# An antibody Fv against bacterial acylphosphatase

## The starting design and its footing

The starting design was an antibody Fv modeled against a bacterial acylphosphatase. Every complex described here was computed, so the structures and binding outcomes are predictions and not measurements.

Target sequence: MTDVHHETIIFSGHVQGVGFRYSTLQIAKEFEVAGFVRNLPDGRVHVEVEGRADEIEAFVAMIHERMHGLVRKTERSSDRRPRQFTGFMIR

Starting design: VH: EVQLVESGGGLVQPGGSLRLSCAASGFTFSYYLMNWVRQAPGKGLEWVGQIETKSLNYTTHYAESVKGRFTISRDDSKNSLYLQMNSLKTEDTAVYYCAREPLNSGGFEYWGQGTTVTVSS VL: DIVMTQTPLSLSVTPGQPASISCKSSQSLQEGDLNYFLNWVLQKPGQSPQRLIYEASNRASGVPDRFSGSGSGTDFTLKISRVEAEDVGVYYCMQTDSGYTFGQGTKLEIK

Predicted structure:
Amino acid sequence: MTDVHHETIIFSGHVQGVGFRYSTLQIAKEFEVAGFVRNLPDGRVHVEVEGRADEIEAFVAMIHERMHGLVRKTERSSDRRPRQFTGFMIR
Amino acid sequence: EVQLVESGGGLVQPGGSLRLSCAASGFTFSYYLMNWVRQAPGKGLEWVGQIETKSLNYTTHYAESVKGRFTISRDDSKNSLYLQMNSLKTEDTAVYYCAREPLNSGGFEYWGQGTTVTVSS
Amino acid sequence: DIVMTQTPLSLSVTPGQPASISCKSSQSLQEGDLNYFLNWVLQKPGQSPQRLIYEASNRASGVPDRFSGSGSGTDFTLKISRVEAEDVGVYYCMQTDSGYTFGQGTKLEIK
């Protein structure tokens, strides 16, 4: 398997119970990315995303644009690893 | 074949401590979010807590009933999940299961056979 | 916490007859048009729990097609079209929307 660029992203703020995961899924459809979005038990939102670095950057930028008033903090980390996802989904 | 095998259960007095282990095989353990779920005798299922993968720095989350007393850890090099239980109470008496959460959906797709913890005087 | 309420808590069924179990959540488990966060779990006598249904209506691998899940929002139903002896056990609904919460369980018996 060829390694891909991968990011783990955590969103904090008023991010649960507001359609954040659904919006993230719809945004992901506009980019060549795969992964998932889910709620964490502590009230944050967790995203795992794979794709080209420029596609991931555009994906995150669109999330901020469409939901900027809801997100207080975004934490990101990246690496390269074997591909694990074939689509983007809510988990 | 995916396998999860819990061990370490036993009889312990209130206020005591016990450490449970869950040995995993048949999959790449380090990719998966892992959970502990318990079932008191004659009662339903209760989520105890979870531990994230390395990508979330092994962050843990707990049910309110065990927060501060239980600690979940994992050793990816040994394919092992652990539950350290301190300050045990009689209401902690249960069968304890480890459970693997799938990559593509929420929930618990594989469960171990469970290990029994009895907390009594 | 999201509270999951099952009805009935006990069910006695003649073999070959249908069975239906209801599960209600204290808040909507629907995200947009989709129901991603409702699972059904079966625990047969003396066994570990096993997943039956995920995402409200998808059968887990190896689960017979006589089991079906439906519902949305706060109201969900598990149906067994023709109950067989091997279906005895306790059925739990579980939410995964925020944390993890099980219903009280519904014990299914053959009469």

Numbering runs sequentially along each chain and follows no antibody scheme. Binder residues are marked heavy or light, and unmarked residues belong to the target.

The light chain sat against the helix carrying Arg21 and Tyr22. Light Glu31 and light Asp97 both formed salt bridges with Arg21, while light Phe37 lay against Arg21 and Ile90. The heavy chain covered the target's strands, where heavy Glu52 paired with Arg38 and heavy Leu56 rested on Thr8, Ile10 and His46. CDR-H3 reached Met89 and Arg91 at the target's C-terminus.

## The light chain around Arg21

The first design made the swap light F37D, replacing the CDR-L1 ring that lay against Arg21 and Ile90. It ranked worse than the start, and the binder could not be placed reliably. An aspartate could in principle pair with arginine, but the ring's nonpolar cover of Ile90 and the Arg21 side chain probably mattered more.

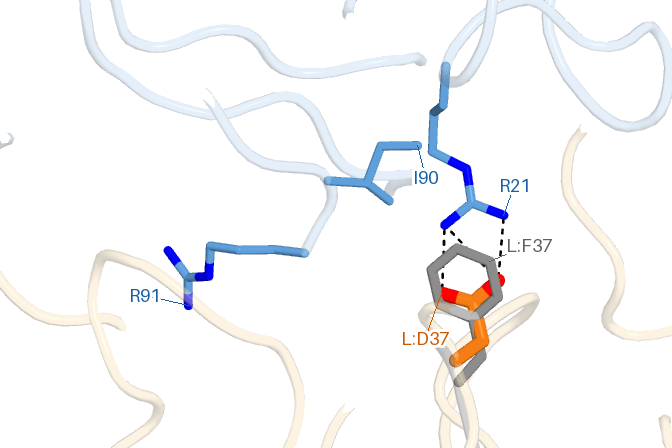
Light F37D is shown with the old side chain in gray, the new one in orange, and target residues Arg21, Ile90 and Arg91 in blue. Each close-up shows one of several predicted models, with close polar atoms joined by dashes; the discussion ignores those that don't recur across predictions.

Light E31Q removed the charge from a CDR-L1 glutamate that touched Gly19, Arg21 and Tyr22, hydrogen-bonded to the backbone of the latter two, and made a salt bridge with Arg21. Predicted binding was reduced. The glutamine only leaned on Tyr22 and Ile90, although heavy Leu103 gained a backbone hydrogen bond to Arg91. A neutral amide may have taken up the glutamate's space without supplying its polar bonds.

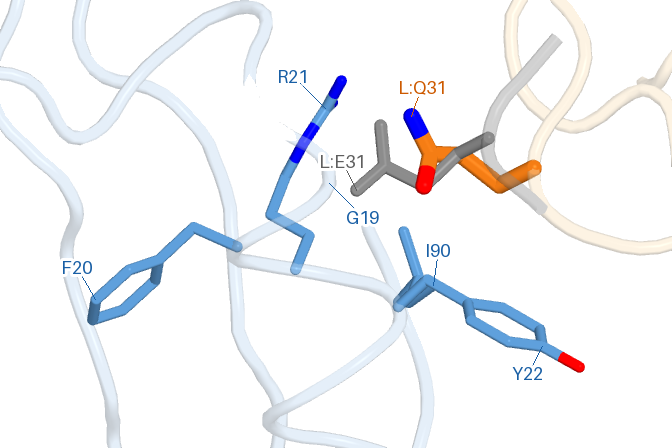
Light E31Q is shown beside target residues Gly19, Arg21, Tyr22 and Ile90.

Light E31A cut the same glutamate, with its bonds to Arg21 and Tyr22, back to a methyl group. Predicted binding was essentially unchanged, and the start remained the best design so far. The alanine just grazed Tyr22 and Ile90, and heavy Leu103 again bonded to Arg91. The glutamate's bonds thus appeared dispensable, perhaps because a small side chain avoided the cost of burying an unpaired polar group.

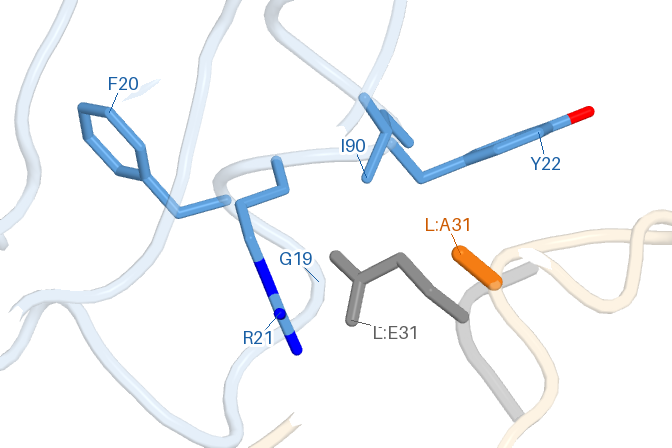
Light E31A is shown with target residues Gly19 through Tyr22 and Ile90.

The next design combined light E31H with light D97K, replacing both acidic partners of Arg21. Light Asp97, in CDR-L3, had also hydrogen-bonded to Asn39. This design ranked far worse and had no dependable bound arrangement. Removing both acids and putting a lysine near an arginine plausibly turned attraction into repulsion, but the effects of the swaps could not be separated.

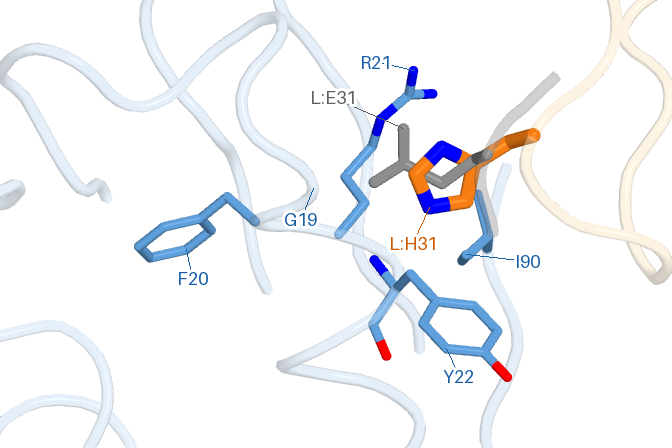
Light E31H, one of the paired swaps, is shown near target residues Gly19, Arg21 and Tyr22.

Light E31W put an indole where the glutamate had met Gly19, Arg21 and Tyr22. Predicted binding was greatly reduced, and the binder's position became uncertain. Since alanine had been tolerated, excess bulk against the helix was a likelier cause than the lost charge alone.

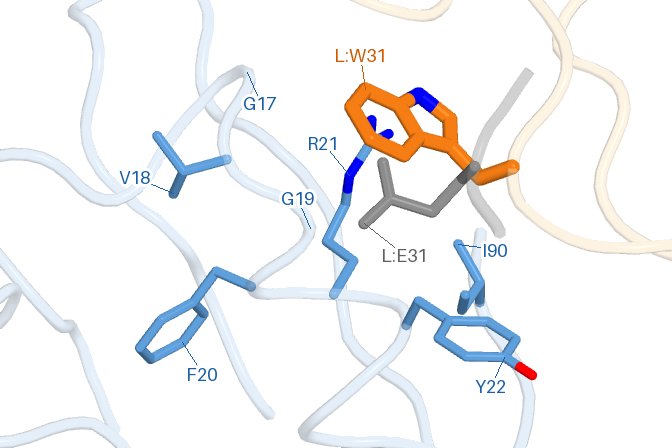
Light E31W is shown with target residues Gly17 through Tyr22 and Ile90.

## CDR-H3 near the C-terminus

Heavy S105V changed a CDR-H3 serine that only brushed Arg91. The design ranked far better than the start and became the best design so far, so the valine was carried forward.

The valine had no lasting contact with the target, but the binder shifted. Light Ser98 gained a hydrogen bond to the Leu40 backbone, heavy Leu56 moved from Thr8 and Ile10 onto Glu48, and heavy Ser55 lost its hydrogen bond to Glu48. The benefit was presumably indirect, with the branched side chain perhaps favoring a different loop shape.

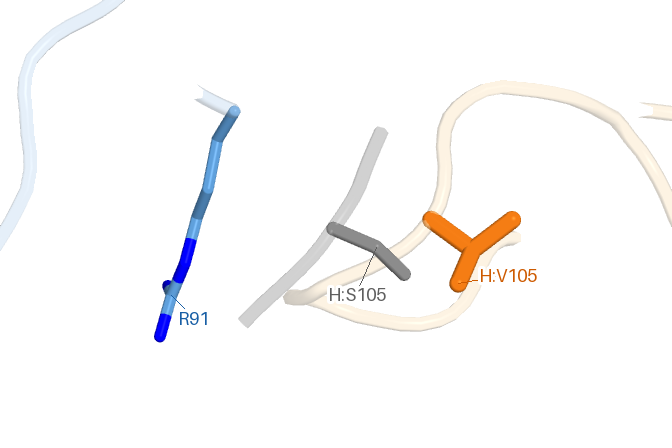
Heavy S105V is shown with target residue Arg91.

## CDR-L3 between Arg21 and Leu40

Light N35D and light D97Y were then made together. Light Asn35, in CDR-L1, had rested on Ile90, while light Asp97 held its salt bridge to Arg21 and a backbone hydrogen bond to Asn39. Predicted binding was sharply reduced relative to the valine design. No trustworthy placement emerged, so contacts could not show which swap was responsible.

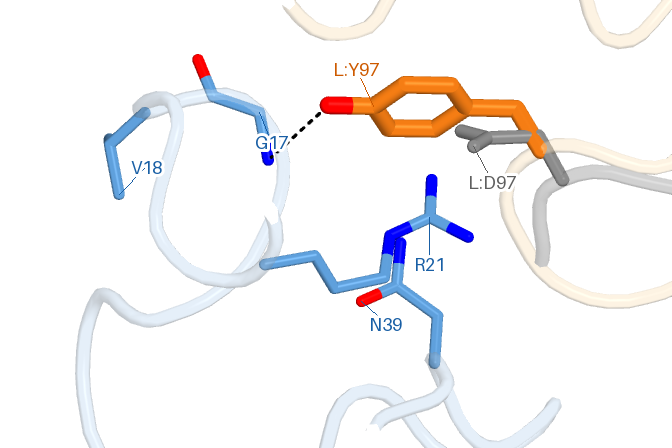
Light D97Y, made together with light N35D, is shown near target residues Gly17, Val18, Arg21 and Asn39.

Another design made light D97Y alone, again replacing the partner of Arg21 and Asn39. It too ranked far worse. The tyrosine lay against Gly17 and Arg21, hydrogen-bonded to the Gly17 backbone, and used its own backbone to bond with Arg21 and Asn39. Elsewhere, contacts formed with Arg38, Arg91 and Tyr22, while light Asn35 left Ile90. The added contacts apparently could not make up for the negative charge lost beside Arg21.

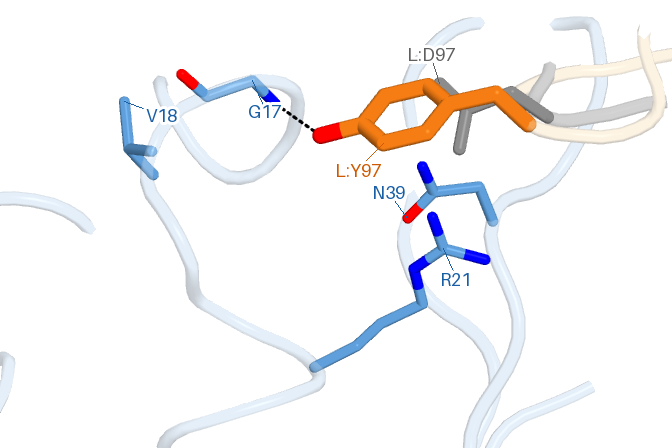
Light D97Y alone is shown with target residues Gly17, Val18, Arg21 and Asn39.

Light S98T added a methyl group to the neighboring serine, which hydrogen-bonded to Gln16 and the Leu40 backbone. The result was a large reduction in predicted binding. Threonine kept the bond to Gln16 but lost the one to Leu40, possibly because branching turned its hydroxyl away in a tight space.

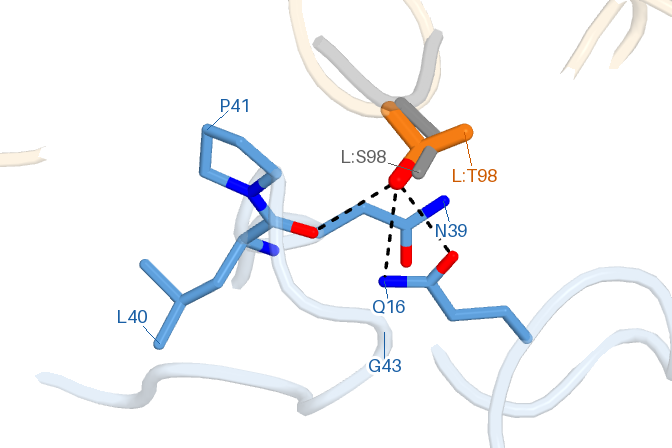
Light S98T is shown among target residues Gln16, Asn39, Leu40 and Pro41.

## The heavy chain on the strands

Heavy L56H in CDR-H2 was paired with heavy N104L in CDR-H3. In the best design so far, heavy Leu56 touched Glu48 and heavy Asn104 scarcely reached Arg91. Predicted binding was improved, and both swaps were kept alongside the valine.

The histidine settled on Thr8, Ile10 and His46, and the new leucine met a hydrophobic patch of Phe36, Phe85 and Met89. Heavy Gln50 also gained a hydrogen bond to Arg38, heavy Ser55 a backbone hydrogen bond to Thr8, and heavy Glu101 a salt bridge with Arg91. Fuller coverage of these surfaces probably helped, though neither swap could be credited alone.

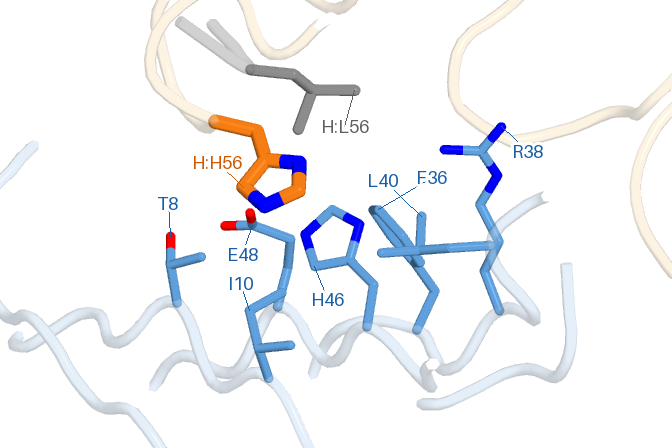
Heavy L56H, made together with heavy N104L, is shown near target residues Thr8, Ile10, His46 and Glu48.

Heavy S55N and heavy L104Y followed, changing the serine whose backbone bonded to Thr8 and the leucine on Phe36, Phe85 and Met89. The pair ranked far worse. The tyrosine retained Phe85 and Met89 but lost Phe36, and the asparagine bonded to Arg81 and Gln84. Heavy His56 also left Thr8, Ile10 and His46 for Phe36 and Glu48. Either larger side chain, or both, may have pushed the heavy loops out of place.

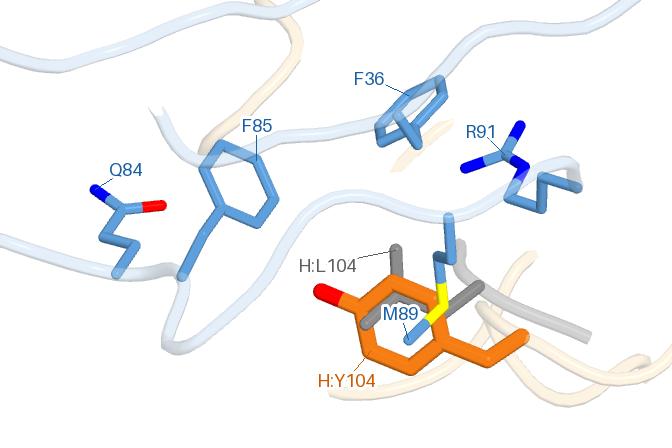
Heavy L104Y, made together with heavy S55N, is shown beside target residues Phe36, Gln84, Phe85 and Met89.

## Around Tyr22, Ile90 and Arg91

Light E31Y replaced the glutamate that still touched Gly19 and bonded to Arg21 and Tyr22. Against the best design so far, predicted binding was much reduced. The tyrosine lay along Arg21 and hydrogen-bonded to it, but lacked the salt bridge and the bonds to the helix backbone. New contacts from light Phe37 to Arg91 and light Asp97 to Asn39 did not compensate. As with tryptophan, the ring seemed too large for the glutamate's niche.

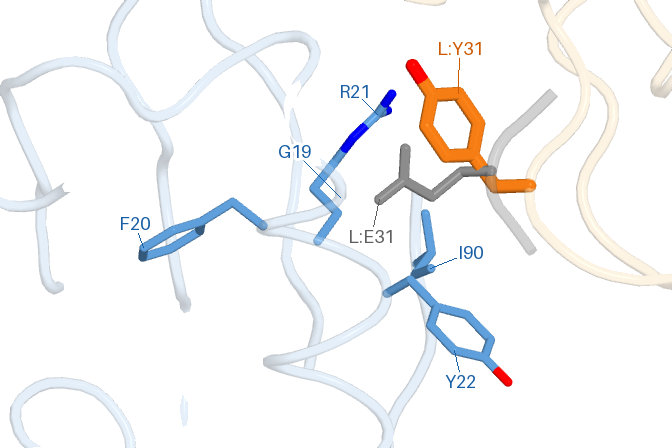
Light E31Y is shown beside target residues Gly19, Arg21 and Tyr22.

Light N35P put proline in place of the CDR-L1 asparagine resting on Ile90. The design ranked about the same, and the swap was not kept. Proline made no persistent target contact, suggesting that this particular touch on Ile90 contributed little.

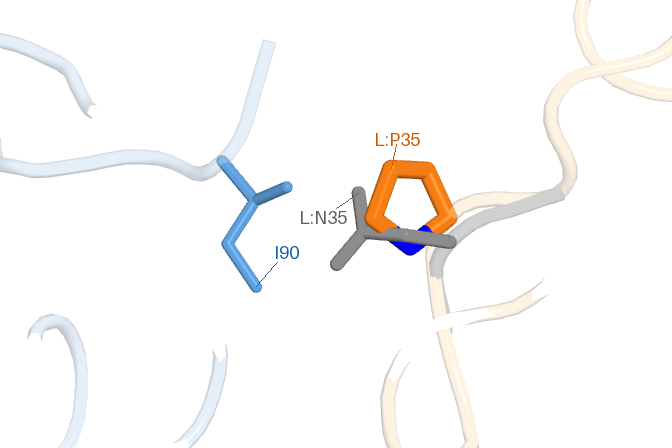
Light N35P is shown with target residue Ile90.

Heavy L103Y was combined with light F37D. Heavy Leu103, in CDR-H3, had touched Phe36 and bonded through its backbone to Arg91, while light Phe37 covered Arg21 and Ile90. The design ranked far worse, and its docking was too uncertain to read contacts from. Light F37D had already been unfavorable alone and likely contributed, leaving the tyrosine's own effect unknown.

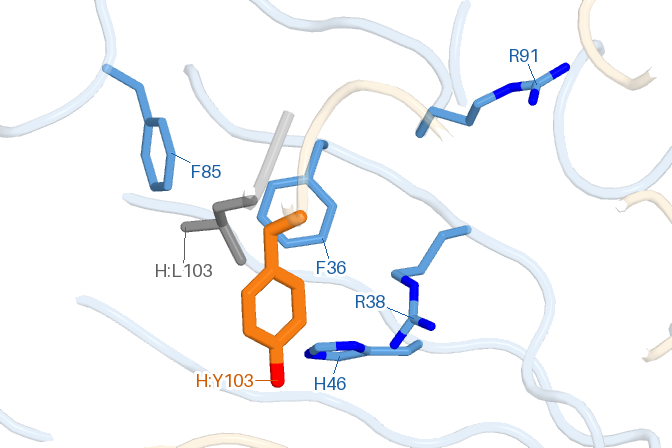
Heavy L103Y, made together with light F37D, is shown near target residues Phe36, Arg38, Phe85 and Arg91.

## CDR-H2 at Arg38

Heavy E52Q neutralized the glutamate that formed a salt bridge with Arg38 on the strands. Predicted binding was greatly reduced. The glutamine still hydrogen-bonded to Arg38, but heavy Gln50 lost its own bond to that residue. Because glutamine is nearly the same size as glutamate, the result pointed to charge as the important feature.

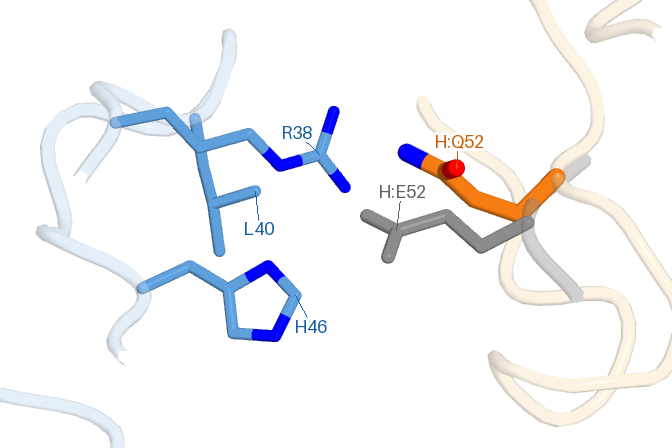
Heavy E52Q is shown with target residues Arg38, Leu40 and His46.

Heavy E52S exchanged the same partner of Arg38 for a short hydroxyl side chain. This design also ranked far worse. The serine had no stable hold on the target, heavy Glu101 lost its salt bridge with Arg91, and heavy Leu103 and heavy Leu104 both came off Phe36. The pairing with Arg38 may therefore have helped seat CDR-H3 as well.

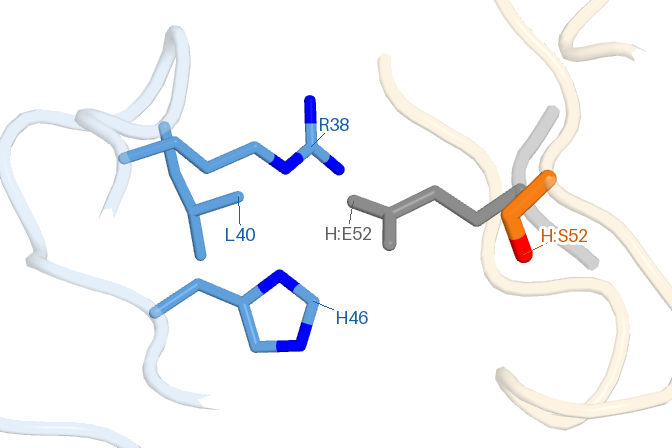
Heavy E52S is shown near target residues Arg38, Leu40 and His46.

## CDR-L1 beside the interface

Light L34N made a polar residue of a CDR-L1 leucine that had no sustained target contact. Predicted binding was improved, and the swap was kept. The asparagine did not engage the target either, so contacts did not explain the gain. An effect on the loop's shape or solvation was possible.

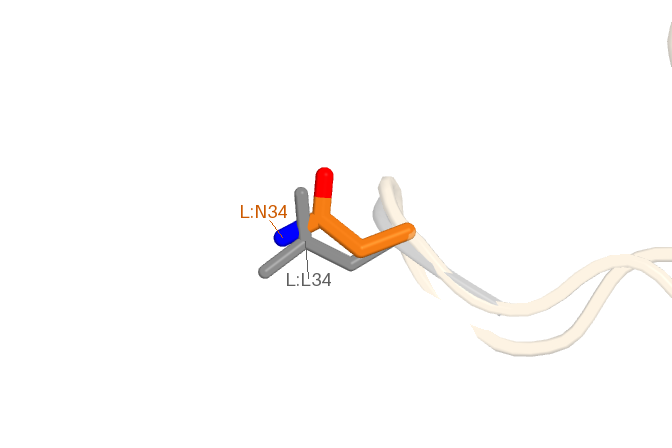
Light L34N is shown with no target residue close enough to be drawn.

## The complete interface

The best design overall carried heavy L56H, heavy N104L, heavy S105V and light L34N. It ranked far better than the start, and its interface was predicted with confidence.

Final design: VH: EVQLVESGGGLVQPGGSLRLSCAASGFTFSYYLMNWVRQAPGKGLEWVGQIETKSHNYTTHYAESVKGRFTISRDDSKNSLYLQMNSLKTEDTAVYYCAREPLLVGGFEYWGQGTTVTVSS VL: DIVMTQTPLSLSVTPGQPASISCKSSQSLQEGDNNYFLNWVLQKPGQSPQRLIYEASNRASGVPDRFSGSGSGTDFTLKISRVEAEDVGVYYCMQTDSGYTFGQGTKLEIK

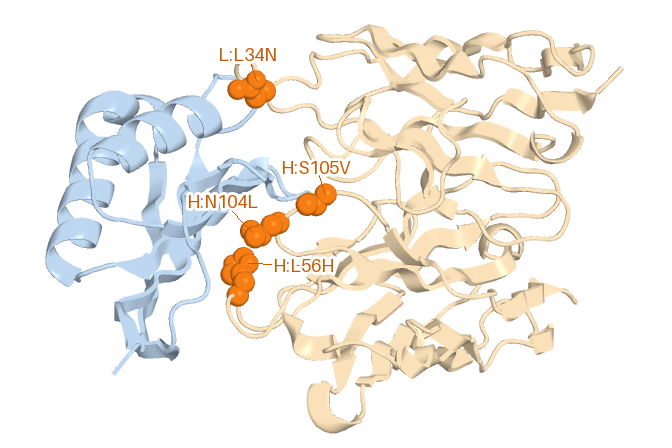
The whole final complex is shown with the target in pale blue, the binder in pale orange, and side chains that differ from the start as orange spheres.

The predictions favored acids facing the target's arginines, above all heavy Glu52 at Arg38 and light Asp97 at Arg21. Heavy Glu101 paired similarly with Arg91 but was never swapped. Light position 31 accepted glutamate or alanine, whereas glutamine and especially large aromatic rings ranked worse.

Around those charges, the models favored fitted packing: light Phe37 on Arg21 and Ile90, leucines at heavy 103 and 104 on the patch of Phe36, Phe85 and Met89, and heavy His56 on Thr8, Ile10 and His46. The gain from heavy His56 and heavy Leu104 was seen only as a pair. Light position 98 was better served by serine, which reached both Gln16 and the Leu40 backbone, than by threonine. Heavy Val105 and light Asn34 helped without lasting target contacts of their own.

On these predictions, the changes to avoid were removing the charge at heavy 52 or light 97, adding bulk at light 31 or light 98, enlarging heavy 55 and heavy 104 together, and trading the ring at light 37 for an acid.